Biochemist: The target is cyclic pyranopterin monophosphate synthase, with this sequence: MPPRLTHLDDHGACRMVDVGGKEPTARRAVATAVVRMASETLGLIRSGDAAKGDVLSAARLAGVMAAKKTADLIPLCHPLGLDAVQVDFHFQEPDALTIEACASVHARTGVEMEAMTAAAISALTVYDMVKAVDRGVVIEHVRLEAKSGGRSGDWRRDHAD

The starting minibinder is: SRQEENERIYYYIYRKLGKTDVGDPAEKQRLVEDVERLSRENAGNAVLRRKLAEMIDAIRDLQ

Predicted starting complex, target first:
């Protein structure tokens, strides 16, 4: 039997996940995005010399704003009152920036999509801020790294170093 | 242009945020108040004011 998607009914029609019988619980999710670029471009980001201001500050703010708008963007996501959104950056020398987004909430549903959306839009904002000097920037992935809370329990991505 | 004027305000806020310790409530509140002032100074600019309101909400949630 093929696996059943969580947003489809028995007839294949799209539906919202019903969470009406669950108690609110603490939920947390971590997602990452990796942005690959020329090493000179990464240096401009690190030094704060990009012409359009502080790239990391713009990307952090864009990520938080995007997490708050996830229900507007992903049709089956519910609006959530997030408790916290953190966006952090890790320089991966010589030529990549890793964006790490963490979302948390006390709610009946998880925050995986909010963390994923924050990471994705932060990455796009990095691209936008540097595109005048590096058109070749690539977002290599956006992915969930971990989640905690809820009936399905904790999950963490297996890392192959 | 109006778009270029809005962008200068966004870039100013990004620079101020980069120099703000968001873990310090007083610094965060001063940034929020600065953005609120910019909104009031631009009362006829609905696009800018909506974006600034969203930025204020996001800044308050930074850790």
């Amino acid at each position: 039997m093929p696996p059943r998607l969580t947003h489809l009914d028995d007839h294949g029609a799209c539906r919202m996940v019903d969470v009406g019988g669950k108690e609110p619980t603490a939920r947390r999710a971590v997602a990452t995005a990796v942005v690959r670029m020329a090493s000179e471009t990464l240096g401009l980001i690190r030094s704060g010399d990009a012409a359009k201001g502080d790239v990391l500050s713009a990307a952090r703010l864009a990520g938080v704003m995007a997490a708050k708008k996830t229900a507007d963007l992903i049709p089956l996501c519910h609006p959530l009152g997030l408790d916290a959104v953190q966006v952090d950056f890790h320089f991966q020398e010589p030529d990549a920036l890793t964006i790490e987004a963490c979302a948390s909430v006390h709610a009946r549903t998880g925050v995986e999509m909010e963390a994923m959306t924050a990471a994705a839009i932060s990455a796009l904002t990095v691209y936008d801020m540097v595109k005048a000097v590096d058109r070749g920037v690539v977002i290599e992935h956006v992915r969930l790294e971990a989640k905690s809370g809820g009936r399905s329990g904790d999950w963490r991505r297996d890392h192959a170093d | 242009s109006r778009q270029e004027e809005n962008e200068r305000i966004y870039y100013y806020i990004y620079r101020k945020l980069g120099k703000t310790d968001v873990g310090d409530p007083a610094e965060k509140q001063r940034l929020v108040e600065d953005v609120e002032r910019l909104s009031r100074e631009n009362a006829g600019n609905a696009v800018l004011r909506r974006k600034l309101a969203e930025m204020i909400d996001a800044i308050r949630d930074l850790q």

Structural biologist: All structures and outcomes here are computed, not measured, with each change judged by how a structure prediction model scores the interface.

Biochemist: What happens when the binder takes Gly18His and Met55Leu together?

Structural biologist: Gly18, in helix 1, makes a backbone hydrogen bond to target Ser57, while Met55, in helix 3, rests on target Leu61 and Met65. The mutant comes out far behind the parent sequence, meaning the best design so far, in the prediction. His18 keeps the backbone bond and adds a hydrogen bond to target Asp54, but Leu55 only grazes its partners. Either substitution could be responsible.

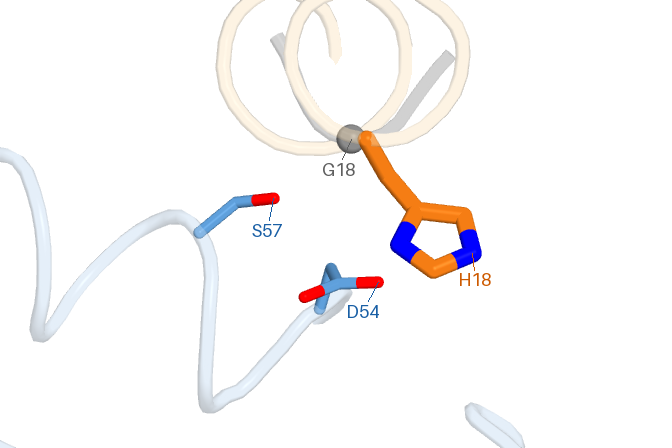
Gly18His beside target Asp54 and Ser57, with the old side chain gray, the new one orange and target residues blue. Dashes in these pictures mark polar contacts in a single prediction; the text counts only contacts that most of the models share.

Biochemist: How about Tyr14Leu, Arg15Ile and Leu62Phe?

Structural biologist: In helix 1, Tyr14 lies against target Ala58 and Leu61, and Arg15 brushes target Gly53 and Asp54. Leu62, in the binder's tail, meets target Arg60 and Val64. Computed binding goes down. Phe62 adds contact with target Leu61, but Leu14 loses it, and Ile15 just skims target Gly53. Losing the ring at 14 may matter, though it is not isolated.

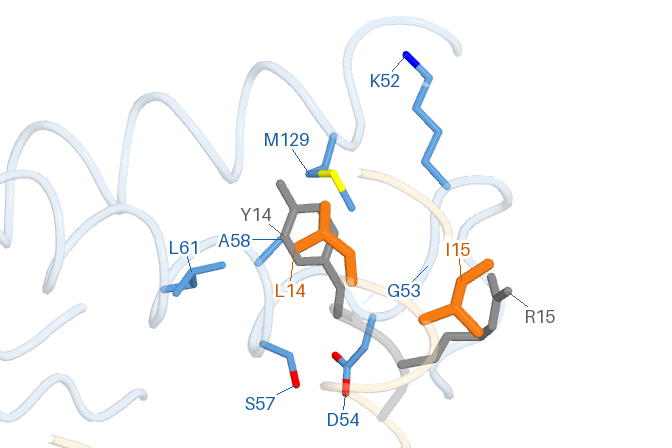
Tyr14Leu and Arg15Ile, with target Gly53, Asp54, Ala58 and Leu61 among the residues drawn.

Biochemist: And Met55Leu alone?

Structural biologist: With Met55 no longer there to span target Leu61 and Met65, the modelled interaction gets weaker. Leu55 holds only target Met65. Both side chains are hydrophobic, but the longer, unbranched methionine probably fits across this patch more easily.

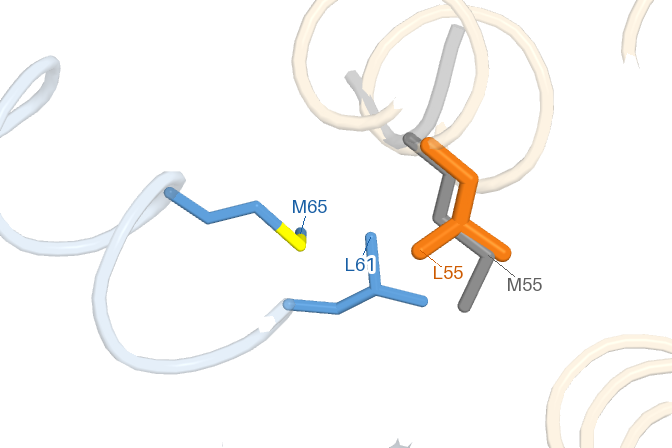
Met55Leu with target Leu61 and Met65.

Biochemist: Suppose Met55Leu is paired with Asp57Glu.

Structural biologist: That alters the same methionine and a helix 3 aspartate that forms a salt bridge with target Lys68. This mutant is inferior by the score. Leu55 makes only glancing contact, and Glu57 finds no steady partner despite keeping the charge. Met55Leu already loses by itself, so the glutamate's share is unclear.

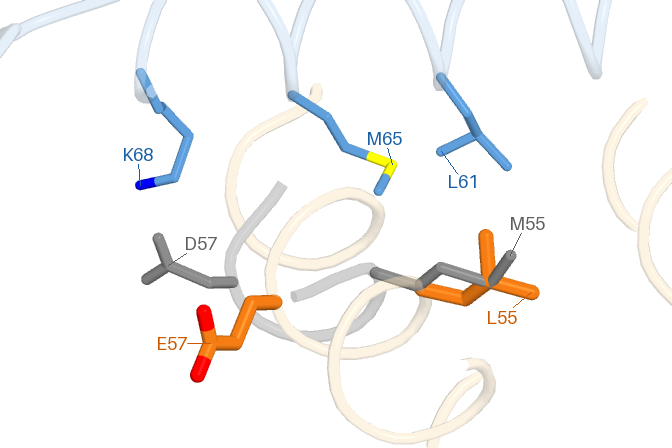
Met55Leu and Asp57Glu with target Leu61, Met65 and Lys68.

Biochemist: What does Asp61Leu do?

Structural biologist: Asp61, near the end of helix 3, also has a salt bridge to target Lys68. Replacing it sends computed binding sharply up, and this mutant becomes the parent sequence. The leucine nestles among target Val64, Lys68, Leu82 and Asp83, and the backbones of binder Leu61 and Gln63 both hydrogen-bond to that of target Val85, in a strand. The site probably suits a hydrophobic group, which can lie along the lysine's carbon chain and avoids placing a negative charge near target Asp83.

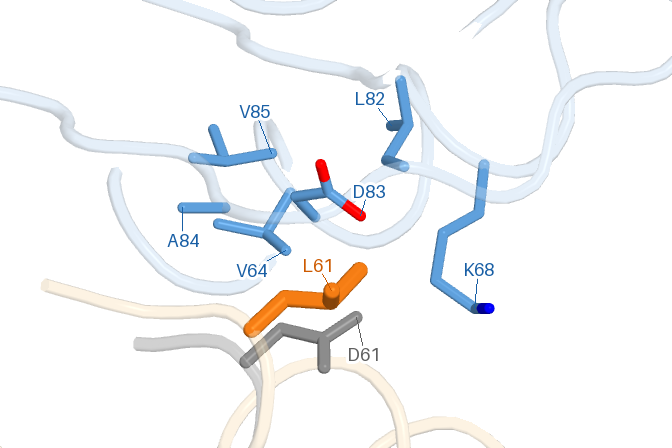
Asp61Leu with target Val64, Lys68, Leu82, Asp83, Ala84 and Val85.

Biochemist: What about Gly18Tyr, Ala58Val and Leu61Tyr?

Structural biologist: Gly18 bonds to target Ser57, binder Ala58 sits against target Val64 and Met65, and binder Leu61 fills the site just described. The combination is predicted to be severely damaging. The model cannot place the binder reliably, so there are no new contacts to interpret. All three side chains grow, making crowding a plausible cause.

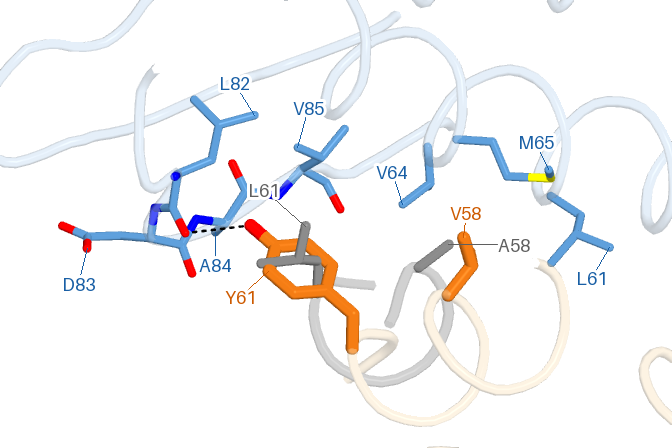
Leu61Tyr and Ala58Val, with target Val64, Met65 and Leu82 among the residues drawn.

Biochemist: How does Leu17Phe fare?

Structural biologist: Leu17, in helix 1, leans on target Ser57 and Leu61. With phenylalanine there, the modelled interaction gets much weaker. The ring keeps both partners and also reaches target Arg60, so the contacts do not explain the drop. A rigid aromatic group may simply fit this spot poorly.

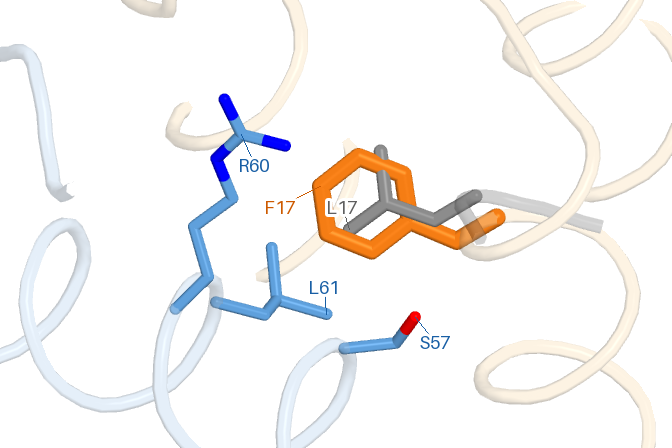
Leu17Phe with target Ser57, Arg60 and Leu61.

Biochemist: And Tyr11Asp with Glu54Tyr?

Structural biologist: Tyr11, in helix 1, has no steady target contact in the parent sequence, while Glu54, in helix 3, forms a salt bridge with target Lys69. The pair comes out behind in the prediction. Asp11 grazes target Lys52, and Tyr54 lies against target Lys69 without pairing charges. Binder Arg15 gains contact with target Gly53, while Met55 loses target Met65. The missing salt bridge is a likely cost.

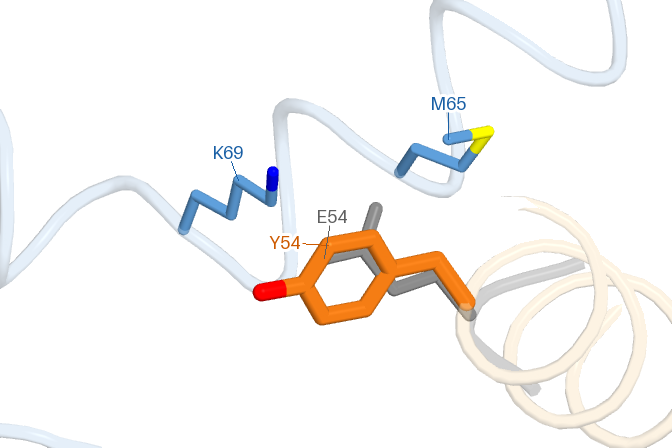
Glu54Tyr with target Met65 and Lys69.

Biochemist: What if Tyr11Asp comes with Glu54Asp instead?

Structural biologist: The same loosely engaged tyrosine and bridging glutamate are replaced. This is predicted to be tolerated, about level with the parent sequence, which stays. Binder Asp54 keeps the bridge to target Lys69, although Met55 again loses target Met65. These two mutants differ only at 54, which suggests that negative charge there matters more than exact length.

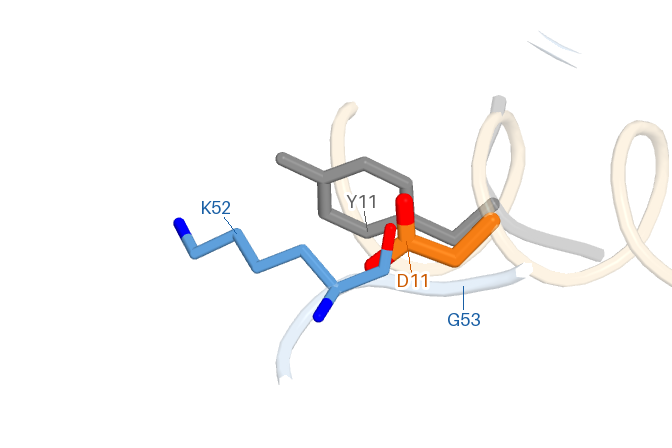
Tyr11Asp with target Lys52 and Gly53.

Biochemist: What comes of Tyr14Phe, Arg30Ala and Arg50Lys?

Structural biologist: Tyr14 covers target Ala58 and Leu61 and makes a backbone hydrogen bond with target Ser57. Arg30 in helix 2 and Arg50 in helix 3 have no steady target partners. The mutant is superior by the score, so all three substitutions enter the parent sequence. Phe14 keeps the tyrosine's contacts, and Ala30 and Lys50 remain uninvolved. The hydroxyl seems dispensable, but unchanged contacts cannot explain the gain or assign credit.

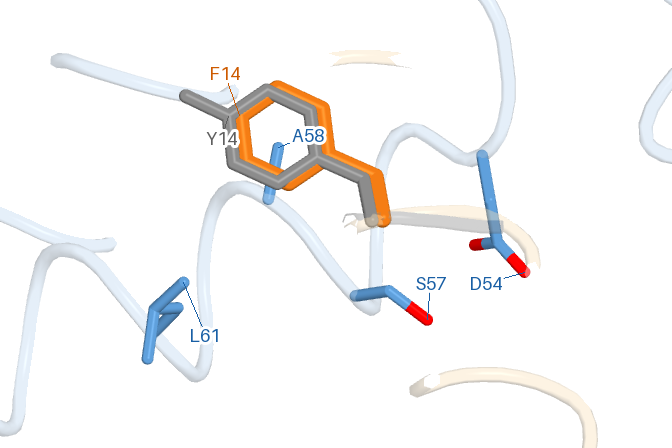
Tyr14Phe with target Asp54, Ser57, Ala58 and Leu61.

Biochemist: Does Asp34Glu have an effect?

Structural biologist: Asp34 is in helix 2, with no steady hold on the target. Computed binding is essentially unchanged, and the substitution is not carried forward. Glu34 makes no steady contact either, as one might expect of a conservative swap away from the interface.

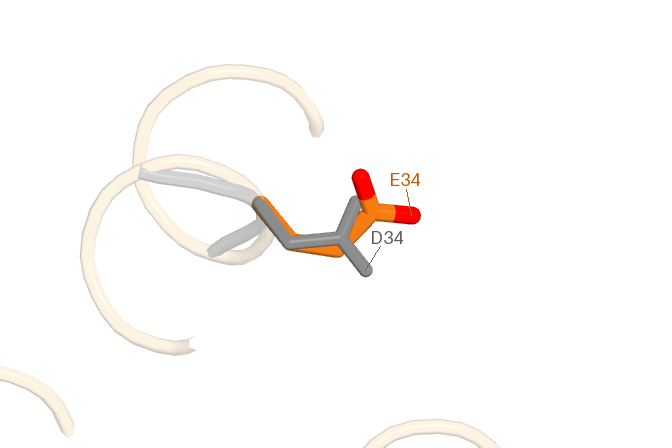
Asp34Glu, with no target residue close enough to be drawn.

Biochemist: How about Met55Ile, Ala58Gly and Leu61Asp, all in helix 3?

Structural biologist: Between them, the old residues cover target Leu61, Val64, Met65, Lys68 and Leu82. Computed binding falls steeply. Ile55 and Gly58 hardly reach the target, and Asp61 regains its salt bridge to target Lys68 but gives up the leucine's other contacts. In helix 1, Arg15 and Leu17 gain contacts, while Phe14 and Gly18 lose their bonds to target Ser57. Stripping away hydrophobic surface is the likely cause, and glycine may also loosen the helix.

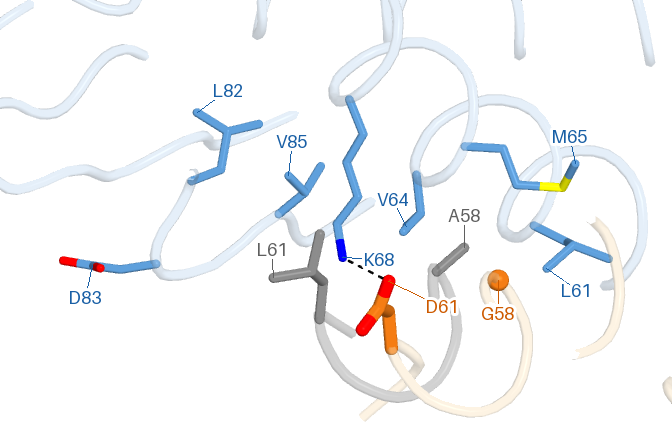
Leu61Asp and Ala58Gly, with target Val64, Met65, Lys68 and Leu82 among the residues drawn.

Biochemist: And Glu54Gln, Ala58Arg and Ile59Lys?

Structural biologist: Glu54 pairs with target Lys69, binder Ala58 tucks against target Val64 and Met65, and neighbouring Ile59 brushes target Leu61. This mutant is far inferior by the score, and the model finds no dependable binding arrangement. Arginine may be too large for the alanine's space, and the added positive charge may be unwelcome near the target's lysines, but neither effect is isolated.

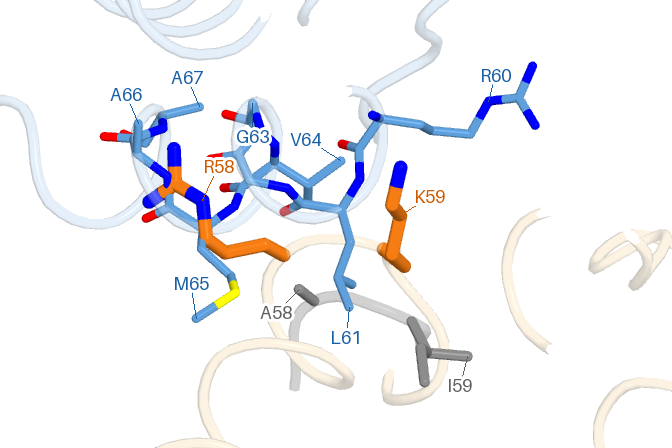
Ala58Arg and Ile59Lys laid onto the earlier design's pose, with target Leu61, Val64 and Met65 among the residues drawn.

Biochemist: What happens with Leu17Tyr, Glu54Tyr and Leu61Trp?

Structural biologist: Leu17 touches target Ser57, Glu54 bridges to target Lys69, and binder Leu61 sits between target Val64, Lys68 and Leu82. The three come out well behind in the prediction. Tyr17 adds target Leu61, and Tyr54 forfeits the salt bridge. Trp61 meets target Lys68, Leu82 and Asp83, but loses target Val64 and the backbone bond to target Val85. Rings at 17 and 54 featured in earlier setbacks, so the tryptophan cannot be singled out.

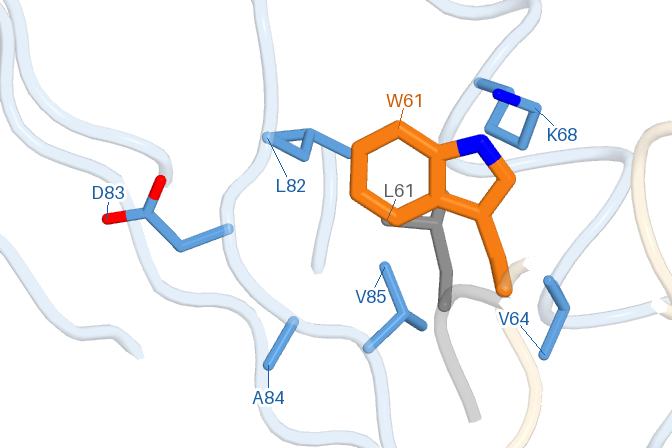
Leu61Trp with target Val64, Lys68, Leu82, Asp83, Ala84 and Val85.

Biochemist: And with Phe14His, Glu54Gln and Leu61Phe?

Structural biologist: Phe14 covers target Ala58 and Leu61, and the other two hold the salt bridge and hydrophobic site just mentioned. The modelled interaction weakens greatly. His14 loses target Leu61, and Gln54 offers target Lys69 only a hydrogen bond. Phe61 spreads onto target Asp83, Ala84 and Val85, yet the backbone bonds to target Val85 vanish, as does Gly18's to target Ser57. The wider contact apparently cannot offset these losses, whichever substitution drives them.

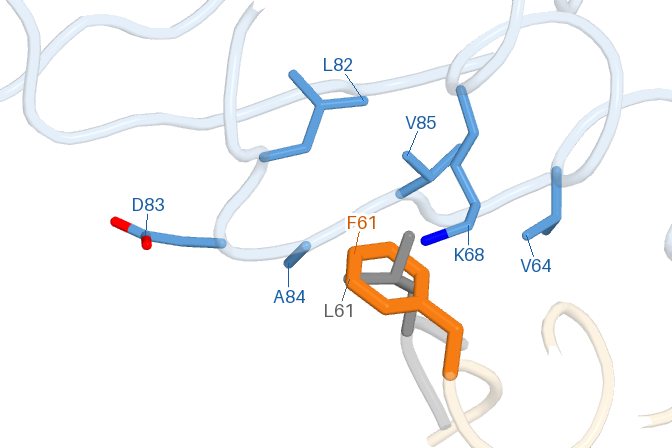
Leu61Phe with target Val64, Lys68, Leu82, Asp83, Ala84 and Val85.

Biochemist: What do Val22Thr and Leu62Met do?

Structural biologist: Val22, in the loop after helix 1, has no steady target contact, and Leu62 rests on target Arg60 and Val64. The pair is predicted to be advantageous and joins the parent sequence. Thr22 lies against target Arg60 and hydrogen-bonds to it, while Met62 extends to target Leu61, though binder Gln63 loses its backbone bond to target Val85. The new hydroxyl, the flexible methionine or both could account for the gain.

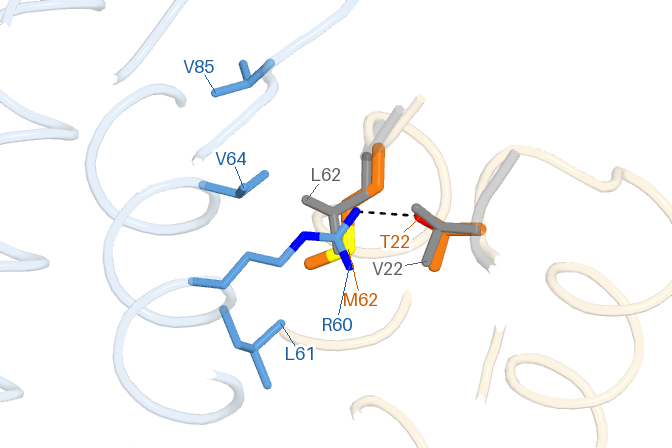
Leu62Met and Val22Thr with target Arg60, Leu61, Val64 and Val85.

Biochemist: How does Asp57Trp compare?

Structural biologist: Asp57 lies against target Lys68 in the current parent sequence. Computed binding goes down with this substitution. Trp57 touches the same lysine, but binder Met55 loses target Met65. The bulky ring may disturb nearby packing, and it removes a negative charge beside the lysine.

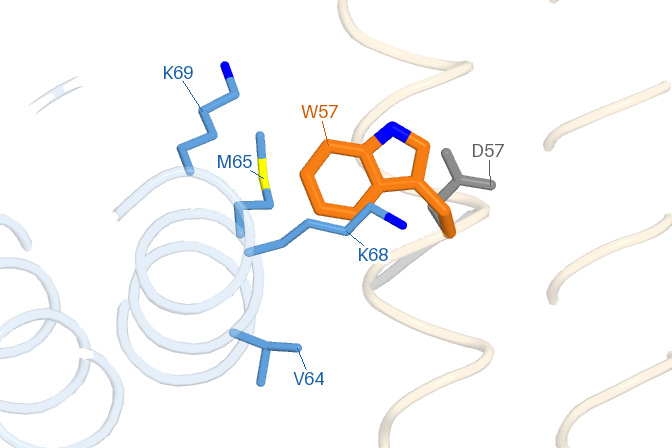
Asp57Trp with target Val64, Met65, Lys68 and Lys69.

Biochemist: Which design is best overall?

Structural biologist: The one combining Tyr14Phe, Val22Thr, Arg30Ala, Arg50Lys, Asp61Leu and Leu62Met. It comes out far ahead of the start in the prediction, with a confidently modelled interface: SRQEENERIYYYIFRKLGKTDTGDPAEKQALVEDVERLSRENAGNAVLRKKLAEMIDAIRLMQ

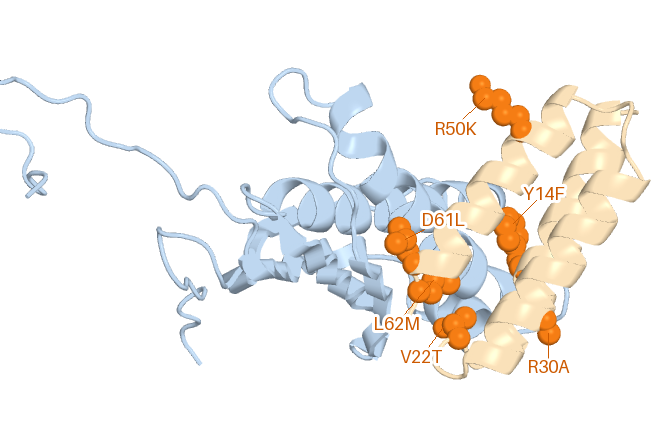
The whole final complex, with the target pale blue, the binder pale orange and side chains that differ from the start as orange spheres.

Biochemist: So what does this target want from a binder?

Structural biologist: The predictions favor close-fitting hydrophobic side chains along the target helix bearing Leu61, Val64 and Met65. The clearest preference is leucine over aspartate at binder position 61, between target Val64, Lys68 and Leu82. Methionine is favored at 55, and the best design has a small alanine at 58 and methionine at 62. In helix 1, it has phenylalanine at 14, over target Ala58 and Leu61, with leucine at 17 and glycine at 18 beside target Ser57.

Around that core, the predictions favor an acid at binder position 54 for target Lys69 and aspartate at 57 near target Lys68. Threonine at 22 supplies a hydrogen bond to target Arg60.

They argue against aromatic rings at binder positions 17 and 57, and branched replacements at 55. Rings at 61 and changes at 18 or 58 also look risky, though those appear only in combinations. Touching more of the target does not by itself improve predicted binding.